Design review of a minibinder against a Pseudomonas cyclophilin-like domain-containing protein

Target sequence: MRATWLGLLASMLVLGSYSTMNEAASASSLTENTGMWMTVGEQRFAITLADNAAARALVALLPLTLDMSDLNRNEKYATLPRALPTQASKPGTIHSGDLMLYGPDTLVVFYTNFVSTYAYTRLGRVDDPARLAQALGRRGVQVMFSQN

Starting binder sequence: EVELEVEGDTITARDGDITYTAVREGDVVLLEARAPKMDPEEAERAVEVMRRMLEEFGVDPDLAQDSYDNFRENAEENPDGPVTLGRIEVQISQ

Folding the sequences together gives this model.
Amino acid sequence: MRATWLGLLASMLVLGSYSTMNEAASASSLTENTGMWMTVGEQRFAITLADNAAARALVALLPLTLDMSDLNRNEKYATLPRALPTQASKPGTIHSGDLMLYGPDTLVVFYTNFVSTYAYTRLGRVDDPARLAQALGRRGVQVMFSQN
Amino acid sequence: EVELEVEGDTITARDGDITYTAVREGDVVLLEARAPKMDPEEAERAVEVMRRMLEEFGVDPDLAQDSYDNFRENAEENPDGPVTLGRIEVQISQ
């Protein structure tokens, strides 16, 4: 009597194992490509991309390693290897973590909050910008951008 | 001496491959310099041009001193790279 009970439990465990193939197939429908990584030294920042032509064109250039220059102690910028489609507007207020395109080819990462009258094409934002200014520093910095 | 072309609220200038634009929008002046590259000597000339552009608008050129210093540092760090931006926003009032 006890041995037949243990045999039934073992059979159910084996059947449970075959179910994982379907879960793996379902998991393959999850998209991991809604964003981008920005890596600065040992620190990595998740970026949520805008849903626009410029952001999609940026993703097509990844991976990128850029030597970014500082401007006004509120942004890092670098020239992209290729122009992107633009839809520039004036955001009014810039927030730390904003990722923007200036003109057709200049990638900009903002790391402070301030008011600006310049126009940009929005590319995305850093999800958690709290340590961004510290990671970027006050001078030029190498930044790597990669697909999630 | 680089010639400034003044037209209303806009000033433009060229120094070889370097182009400059200054636009007055209300209480701010928006400065831009663009170049395919900029070494430290070119950066010093660019600062002098941008100072003259502010003076043309009657703006104290020293208001942008931190931006000039940052601009010089960039030219020292990457003298062969393009300068797509010298975006400097100067508040005129007070």

The site on this cyclophilin-like protein spans strand residues, including Asp70, Leu71, Glu75, Tyr77 and Tyr102, and loop residues, including Asn72, Lys90, Val115 to Tyr118, and Arg139. The 94-residue binder meets it mainly with helix 2 and strands 4 and 5. All structures and binding effects described here are computed, not measured. Each step makes substitutions in the incumbent, the best binder so far, and is compared with it.

Step 1. E77D, P82E and E89R together are predicted to be strongly deleterious. The variant has no reliable placement on the target, so the starting design remains the incumbent. There, binder Glu77 pairs with target Arg139, Pro82 grazes target Thr79, and Glu89 hydrogen-bonds to target Thr117. A long, positive arginine may fit that loop poorly, but no single substitution can be blamed.

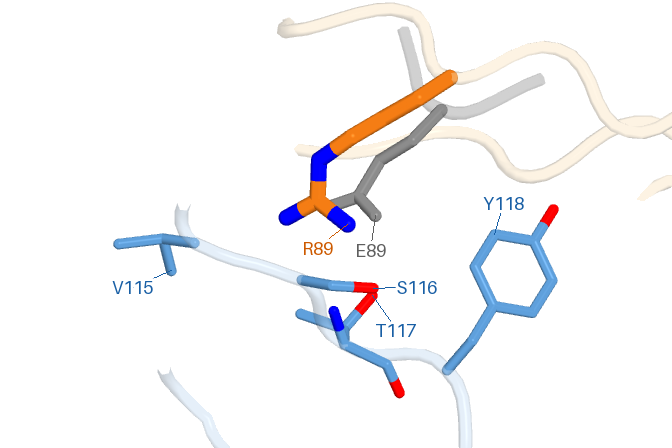
E89R overlaid on the earlier pose by target Val115 to Tyr118, with the old side chain gray, the new orange and the target blue. Only one of the repeated predictions is pictured each time, with dashes for its possible hydrogen bonds; the description keeps to bonds found in a majority of the models.

Step 2. The combination L31V, R34Y, N70D and E89D is predicted to be strongly deleterious, and its binding mode is uncertain. In the incumbent, binder Asn70 hydrogen-bonds to target Asp70 and the Asn72 backbone. Aspartate cannot donate as an amide does and would face a like charge. That is one plausible cause, though the substitutions also affect binder residues touching target Tyr118, Asp105 and Thr117.

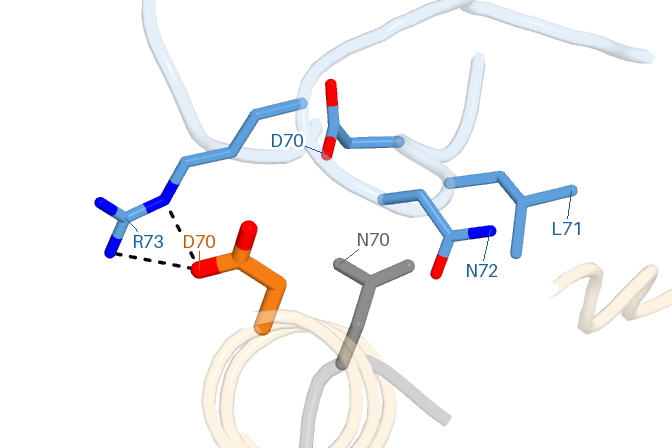
N70D beside target Asp70, Leu71, Asn72 and Arg73.

Step 3. N74Q alone is predicted to be strongly deleterious. Binder Asn74, on helix 2, hydrogen-bonds to the backbone of target Asp70, whereas the variant cannot be placed with confidence. Glutamine offers the same amide one methylene farther out, which suggests that reach matters here.

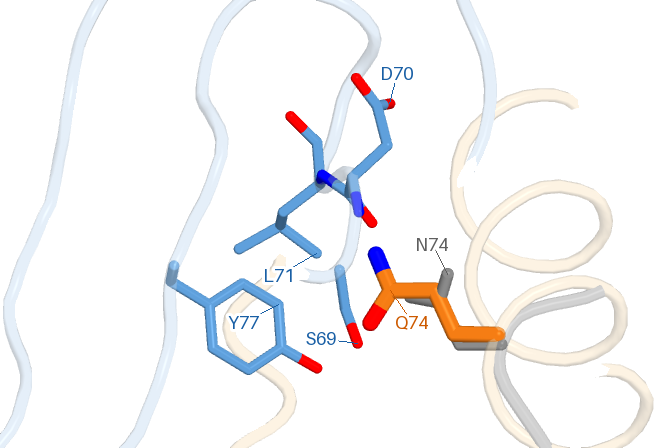
N74Q overlaid on the earlier pose near target Ser69, Asp70, Leu71 and Tyr77.

Step 4. The predicted effect of E77Q is neutral, and the incumbent stays. Removing the charge from this helix residue ends its salt bridge with target Arg139, but glutamine keeps the hydrogen bond to the target Gly140 backbone. Binder Glu89 also gains contacts with target Ser116 and Tyr118. The salt bridge appears dispensable, or its loss is offset.

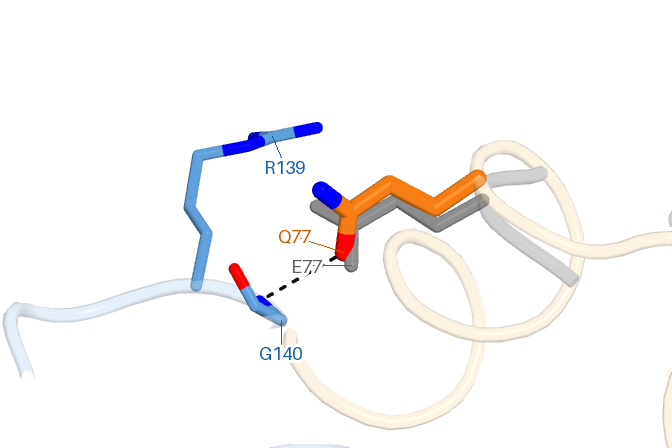
E77Q with target Arg139 and Gly140.

Step 5. L30A, E73L, R87Q and I88L are jointly predicted to be strongly deleterious, leaving no dependable pose. Binder Arg87, on strand 5, lies against target Leu71, Tyr102, Tyr118 and Tyr120 and forms a salt bridge with Glu75. Glutamine lacks its length and charge, making it the leading suspect. Binder residues 30 and 88 also touch target Tyr118, however, and 73 skims target Arg73.

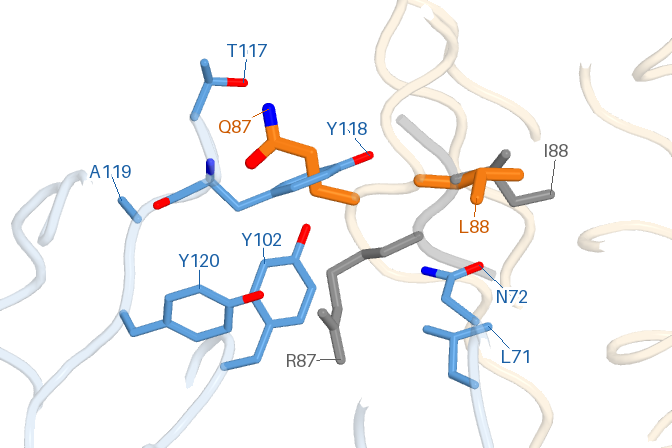
R87Q and I88L overlaid on the earlier pose among target Leu71, Asn72, Tyr102, Tyr118 and Tyr120.

Step 6. For E32W, E73M and I88L, the prediction is strongly deleterious. Binder Glu32 hydrogen-bonds to target Tyr102, and a bulky indole could remove that bond and crowd the site. Binder Glu73 makes only marginal contact, and Ile88 bonds through its backbone. Without a credible pose, the cause stays open.

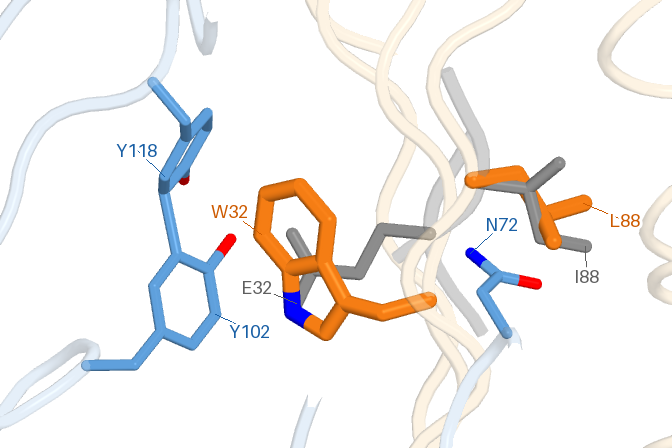
E32W and I88L near target Asn72, Tyr102 and Tyr118.

Step 7. N74H is predicted to be deleterious, and its position on the target is unresolved. Histidine can donate a hydrogen bond, but its ring probably cannot reproduce the geometry of binder Asn74 against the target Asp70 backbone. As with glutamine, a polar replacement is not enough.

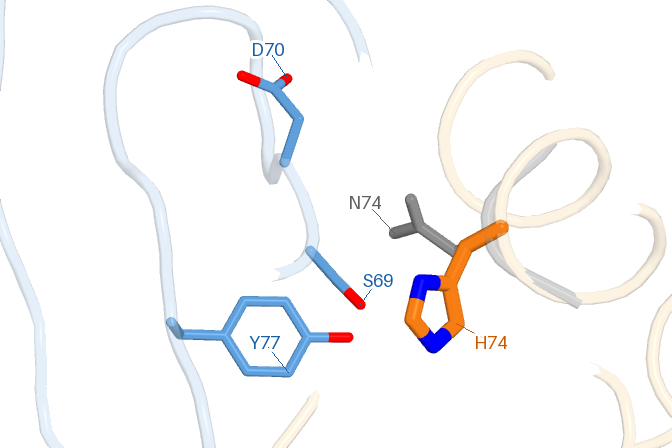
N74H overlaid on the earlier pose near target Ser69, Asp70 and Tyr77.

Step 8. Combining E25A, L31F, N74D and R87K is predicted to be strongly deleterious, with no trustworthy complex. Alanine cannot keep binder Glu25's salt bridge to target Lys90, and aspartate lacks Asn74's donor group. Lysine retains Arg87's charge but not its flat guanidinium, which suits a site lined with tyrosines. Any of these could contribute, as could the larger side chain at 31.

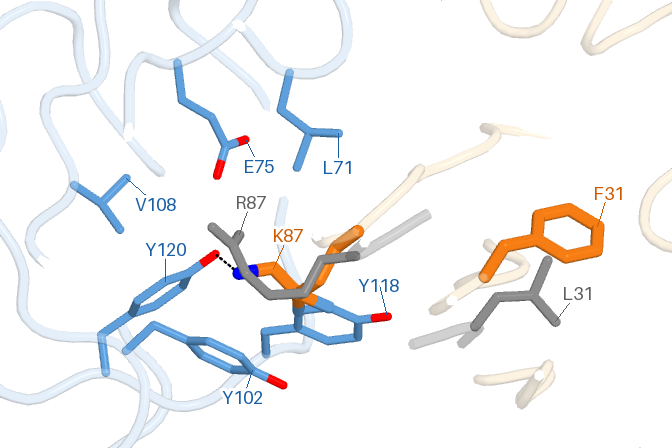
R87K and L31F with target Leu71, Glu75, Tyr102, Tyr118 and Tyr120.

Step 9. L30K, V83A and G86M together are predicted to be beneficial, and the variant becomes the incumbent. Binder Lys30, on strand 4, rests against target Tyr118 as leucine did and adds a hydrogen bond to the Thr117 backbone, despite the nearby positive Lys90. Binder Ala83 and Met86 only brush the target, while Glu89 gains contacts with target Ser116 and Tyr118. Lysine's hydrocarbon stem and polar tip offer a plausible explanation, though its effect is not isolated.

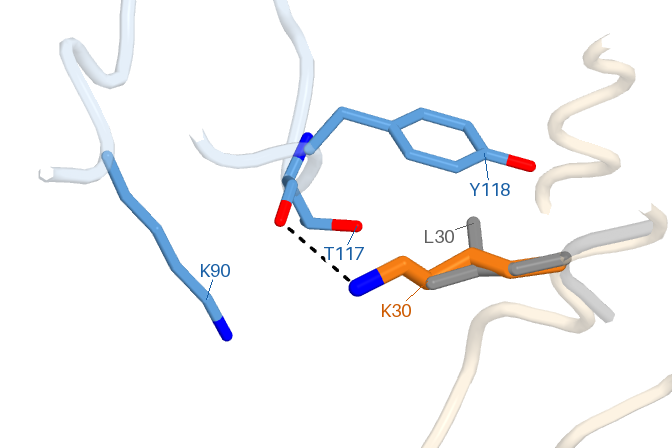
L30K with target Lys90, Thr117 and Tyr118.

Step 10. The set L31F, E32Q, L85V and E89D is predicted to be deleterious. Binder Phe31 keeps its backbone bond to target Tyr118, Gln32 still bonds to Tyr102, and Val85 touches more of the target but loses its backbone bond to Tyr77. The shorter Asp89 bonds to target Thr117 and Tyr118 but no longer reaches Ser116. Elsewhere, binder Glu25 and Ser67 lose target Lys90 and Asn72, which may outweigh a new salt bridge from binder Arg34 to target Asp105.

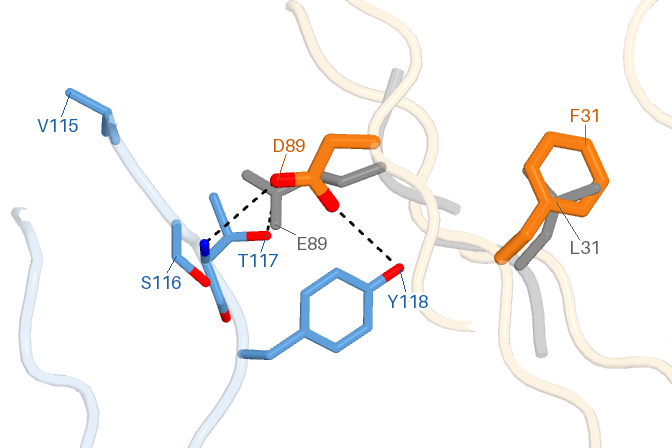
E89D and L31F along target Val115 to Tyr118.

Step 11. S67N is predicted to be beneficial and is carried forward. This helix 2 residue hydrogen-bonds to target Asn72 both before and after. The longer amide may make that bond more comfortably, but the contacts do not explain the gain.

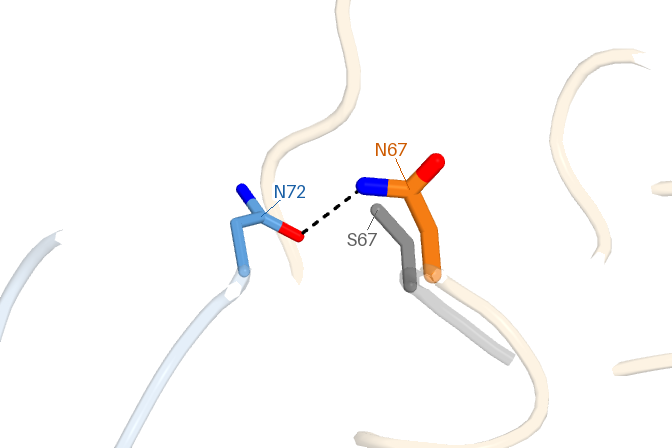
S67N beside target Asn72.

Step 12. On its own, L85V is predicted to be beneficial, giving a new incumbent. Binder Val85 keeps the backbone bond to target Tyr77 and the contacts with Tyr77 and Tyr102, and adds Thr106. Binder Asn74 settles against target Asp70, while Glu89 loses some packing with Thr117. Valine's beta branch favors strands and may seat strand 5 better. The loss in step 10 therefore probably comes from the other substitutions or their combination.

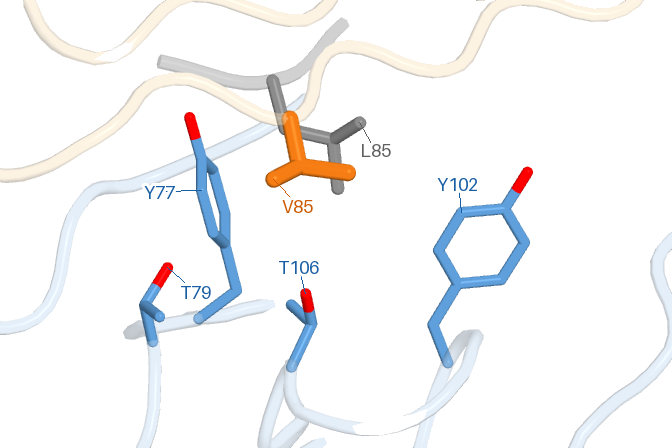
L85V among target Tyr77, Thr79, Tyr102 and Thr106.

Step 13. K30R, E77D, T84V and E89Q are predicted to be beneficial as a group, and all are kept. Binder Gln89 gives up target Ser116 but adds a bond to the Val115 backbone, plausibly because an amide can donate as well as accept. Arg30 stays against target Thr117 and Tyr118 without lysine's hydrogen bond, Asp77 keeps the Arg139 salt bridge, and Val84 remains peripheral. Binder Val28 now touches target Thr117, and Glu73 pairs with Arg139. The credit cannot be divided, but E77D, also present in step 1, is tolerated here.

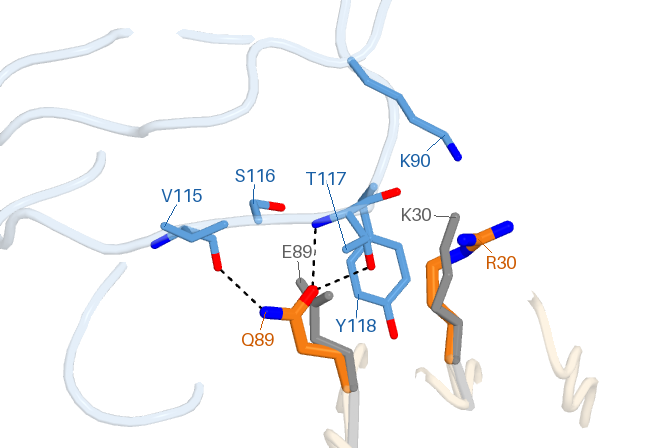
E89Q and K30R with target Lys90 and Val115 to Tyr118.

Step 14. R87D is predicted to be strongly deleterious, and no convincing pose remains. Binder Arg87 pairs with target Glu75, hydrogen-bonds to Tyr120 and lies against Leu71, Tyr102 and Tyr118. Aspartate is likely too short to fill that space and brings the same charge as Glu75. This single substitution supports the suspicions about position 87 in steps 5 and 8.

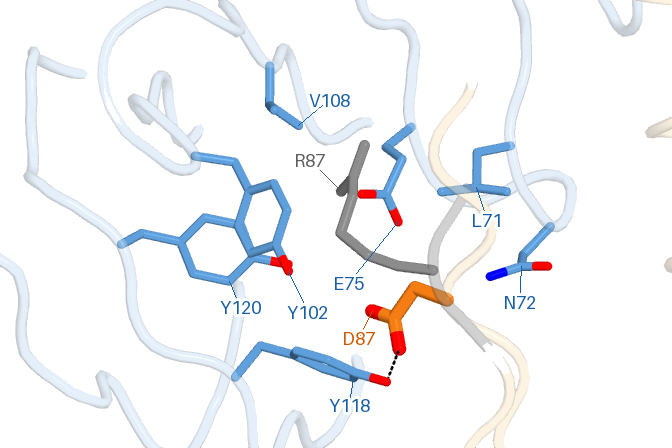
R87D among target Leu71, Glu75, Tyr102, Tyr118 and Tyr120.

Step 15. E73R is predicted to be neutral and is not adopted. Binder Glu73 forms salt bridges with target Arg73 and Arg139, and the substitution replaces them with a positive charge near Arg139. As in step 4, charge pairing at this loop seems to count for little, perhaps because water screens it.

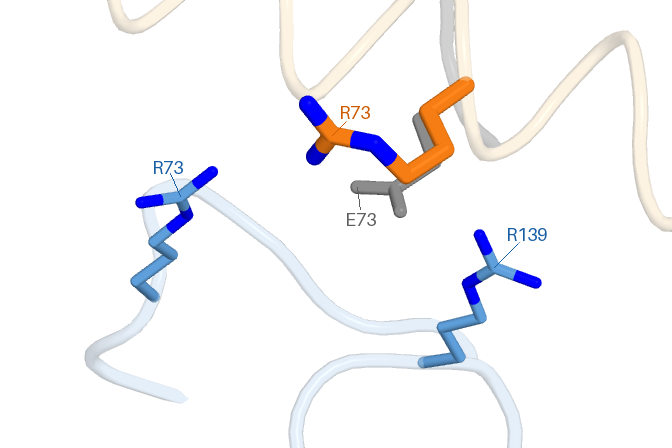
E73R with target Arg73 and Arg139.

Step 16. Together, N74Y, A83S and I88Y are predicted to be strongly deleterious, with the binding mode undetermined. Tyrosine is unlikely to preserve binder Asn74's bond to the target Asp70 backbone, consistent with the other replacements there. Bulk at 88 could also disturb its backbone bond to target Tyr118, while residue 83 is only lightly engaged.

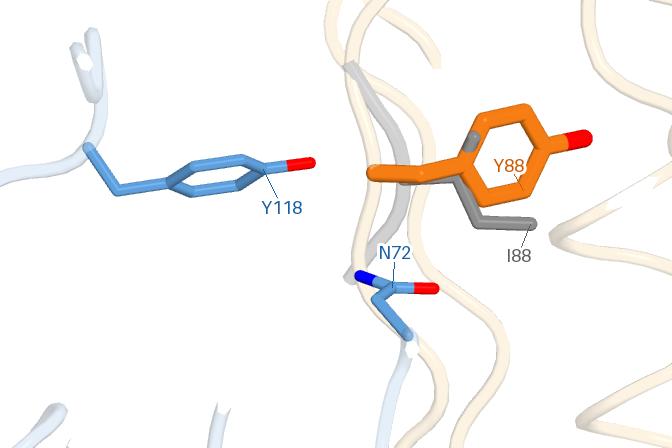
I88Y overlaid on the earlier pose near target Asn72 and Tyr118.

The best design overall is the incumbent from step 13, carrying L30R, S67N, E77D, V83A, T84V, L85V, G86M and E89Q. It is predicted to be a large improvement on the start, with a confidently modelled interface.

Final binder sequence: EVELEVEGDTITARDGDITYTAVREGDVVRLEARAPKMDPEEAERAVEVMRRMLEEFGVDPDLAQDNYDNFRENAEDNPDGPAVVMRIQVQISQ

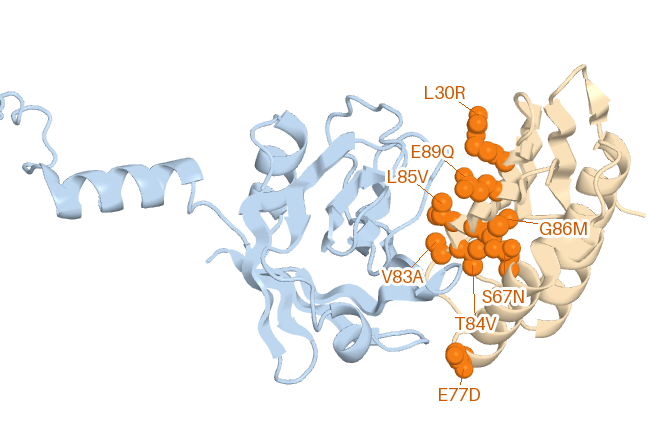
The final complex, with the target pale blue, the binder pale orange and side chains that differ from the start as orange spheres.

For this target, the predictions favor arginine at binder position 87, among the target's tyrosines and paired with Glu75, and asparagine at 74, against the target Asp70 backbone. Single substitutions also support asparagine at 67 and a compact, branched valine at 85. With less certainty, they favor a long basic side chain at 30 and glutamine at 89 along the target's Val115 to Tyr118 loop. Binder Glu25, Glu32 and Asn70, and the backbone bonds from 31 and 88 to target Tyr118, are worth preserving, although none is tested alone. Charge at binder positions 73 and 77 appears flexible. The predictions argue against an acid at 87 and larger side chains at 74, and, on combined substitutions only, against aspartate at 70 or 89 and bulky aromatics at 32 or 88.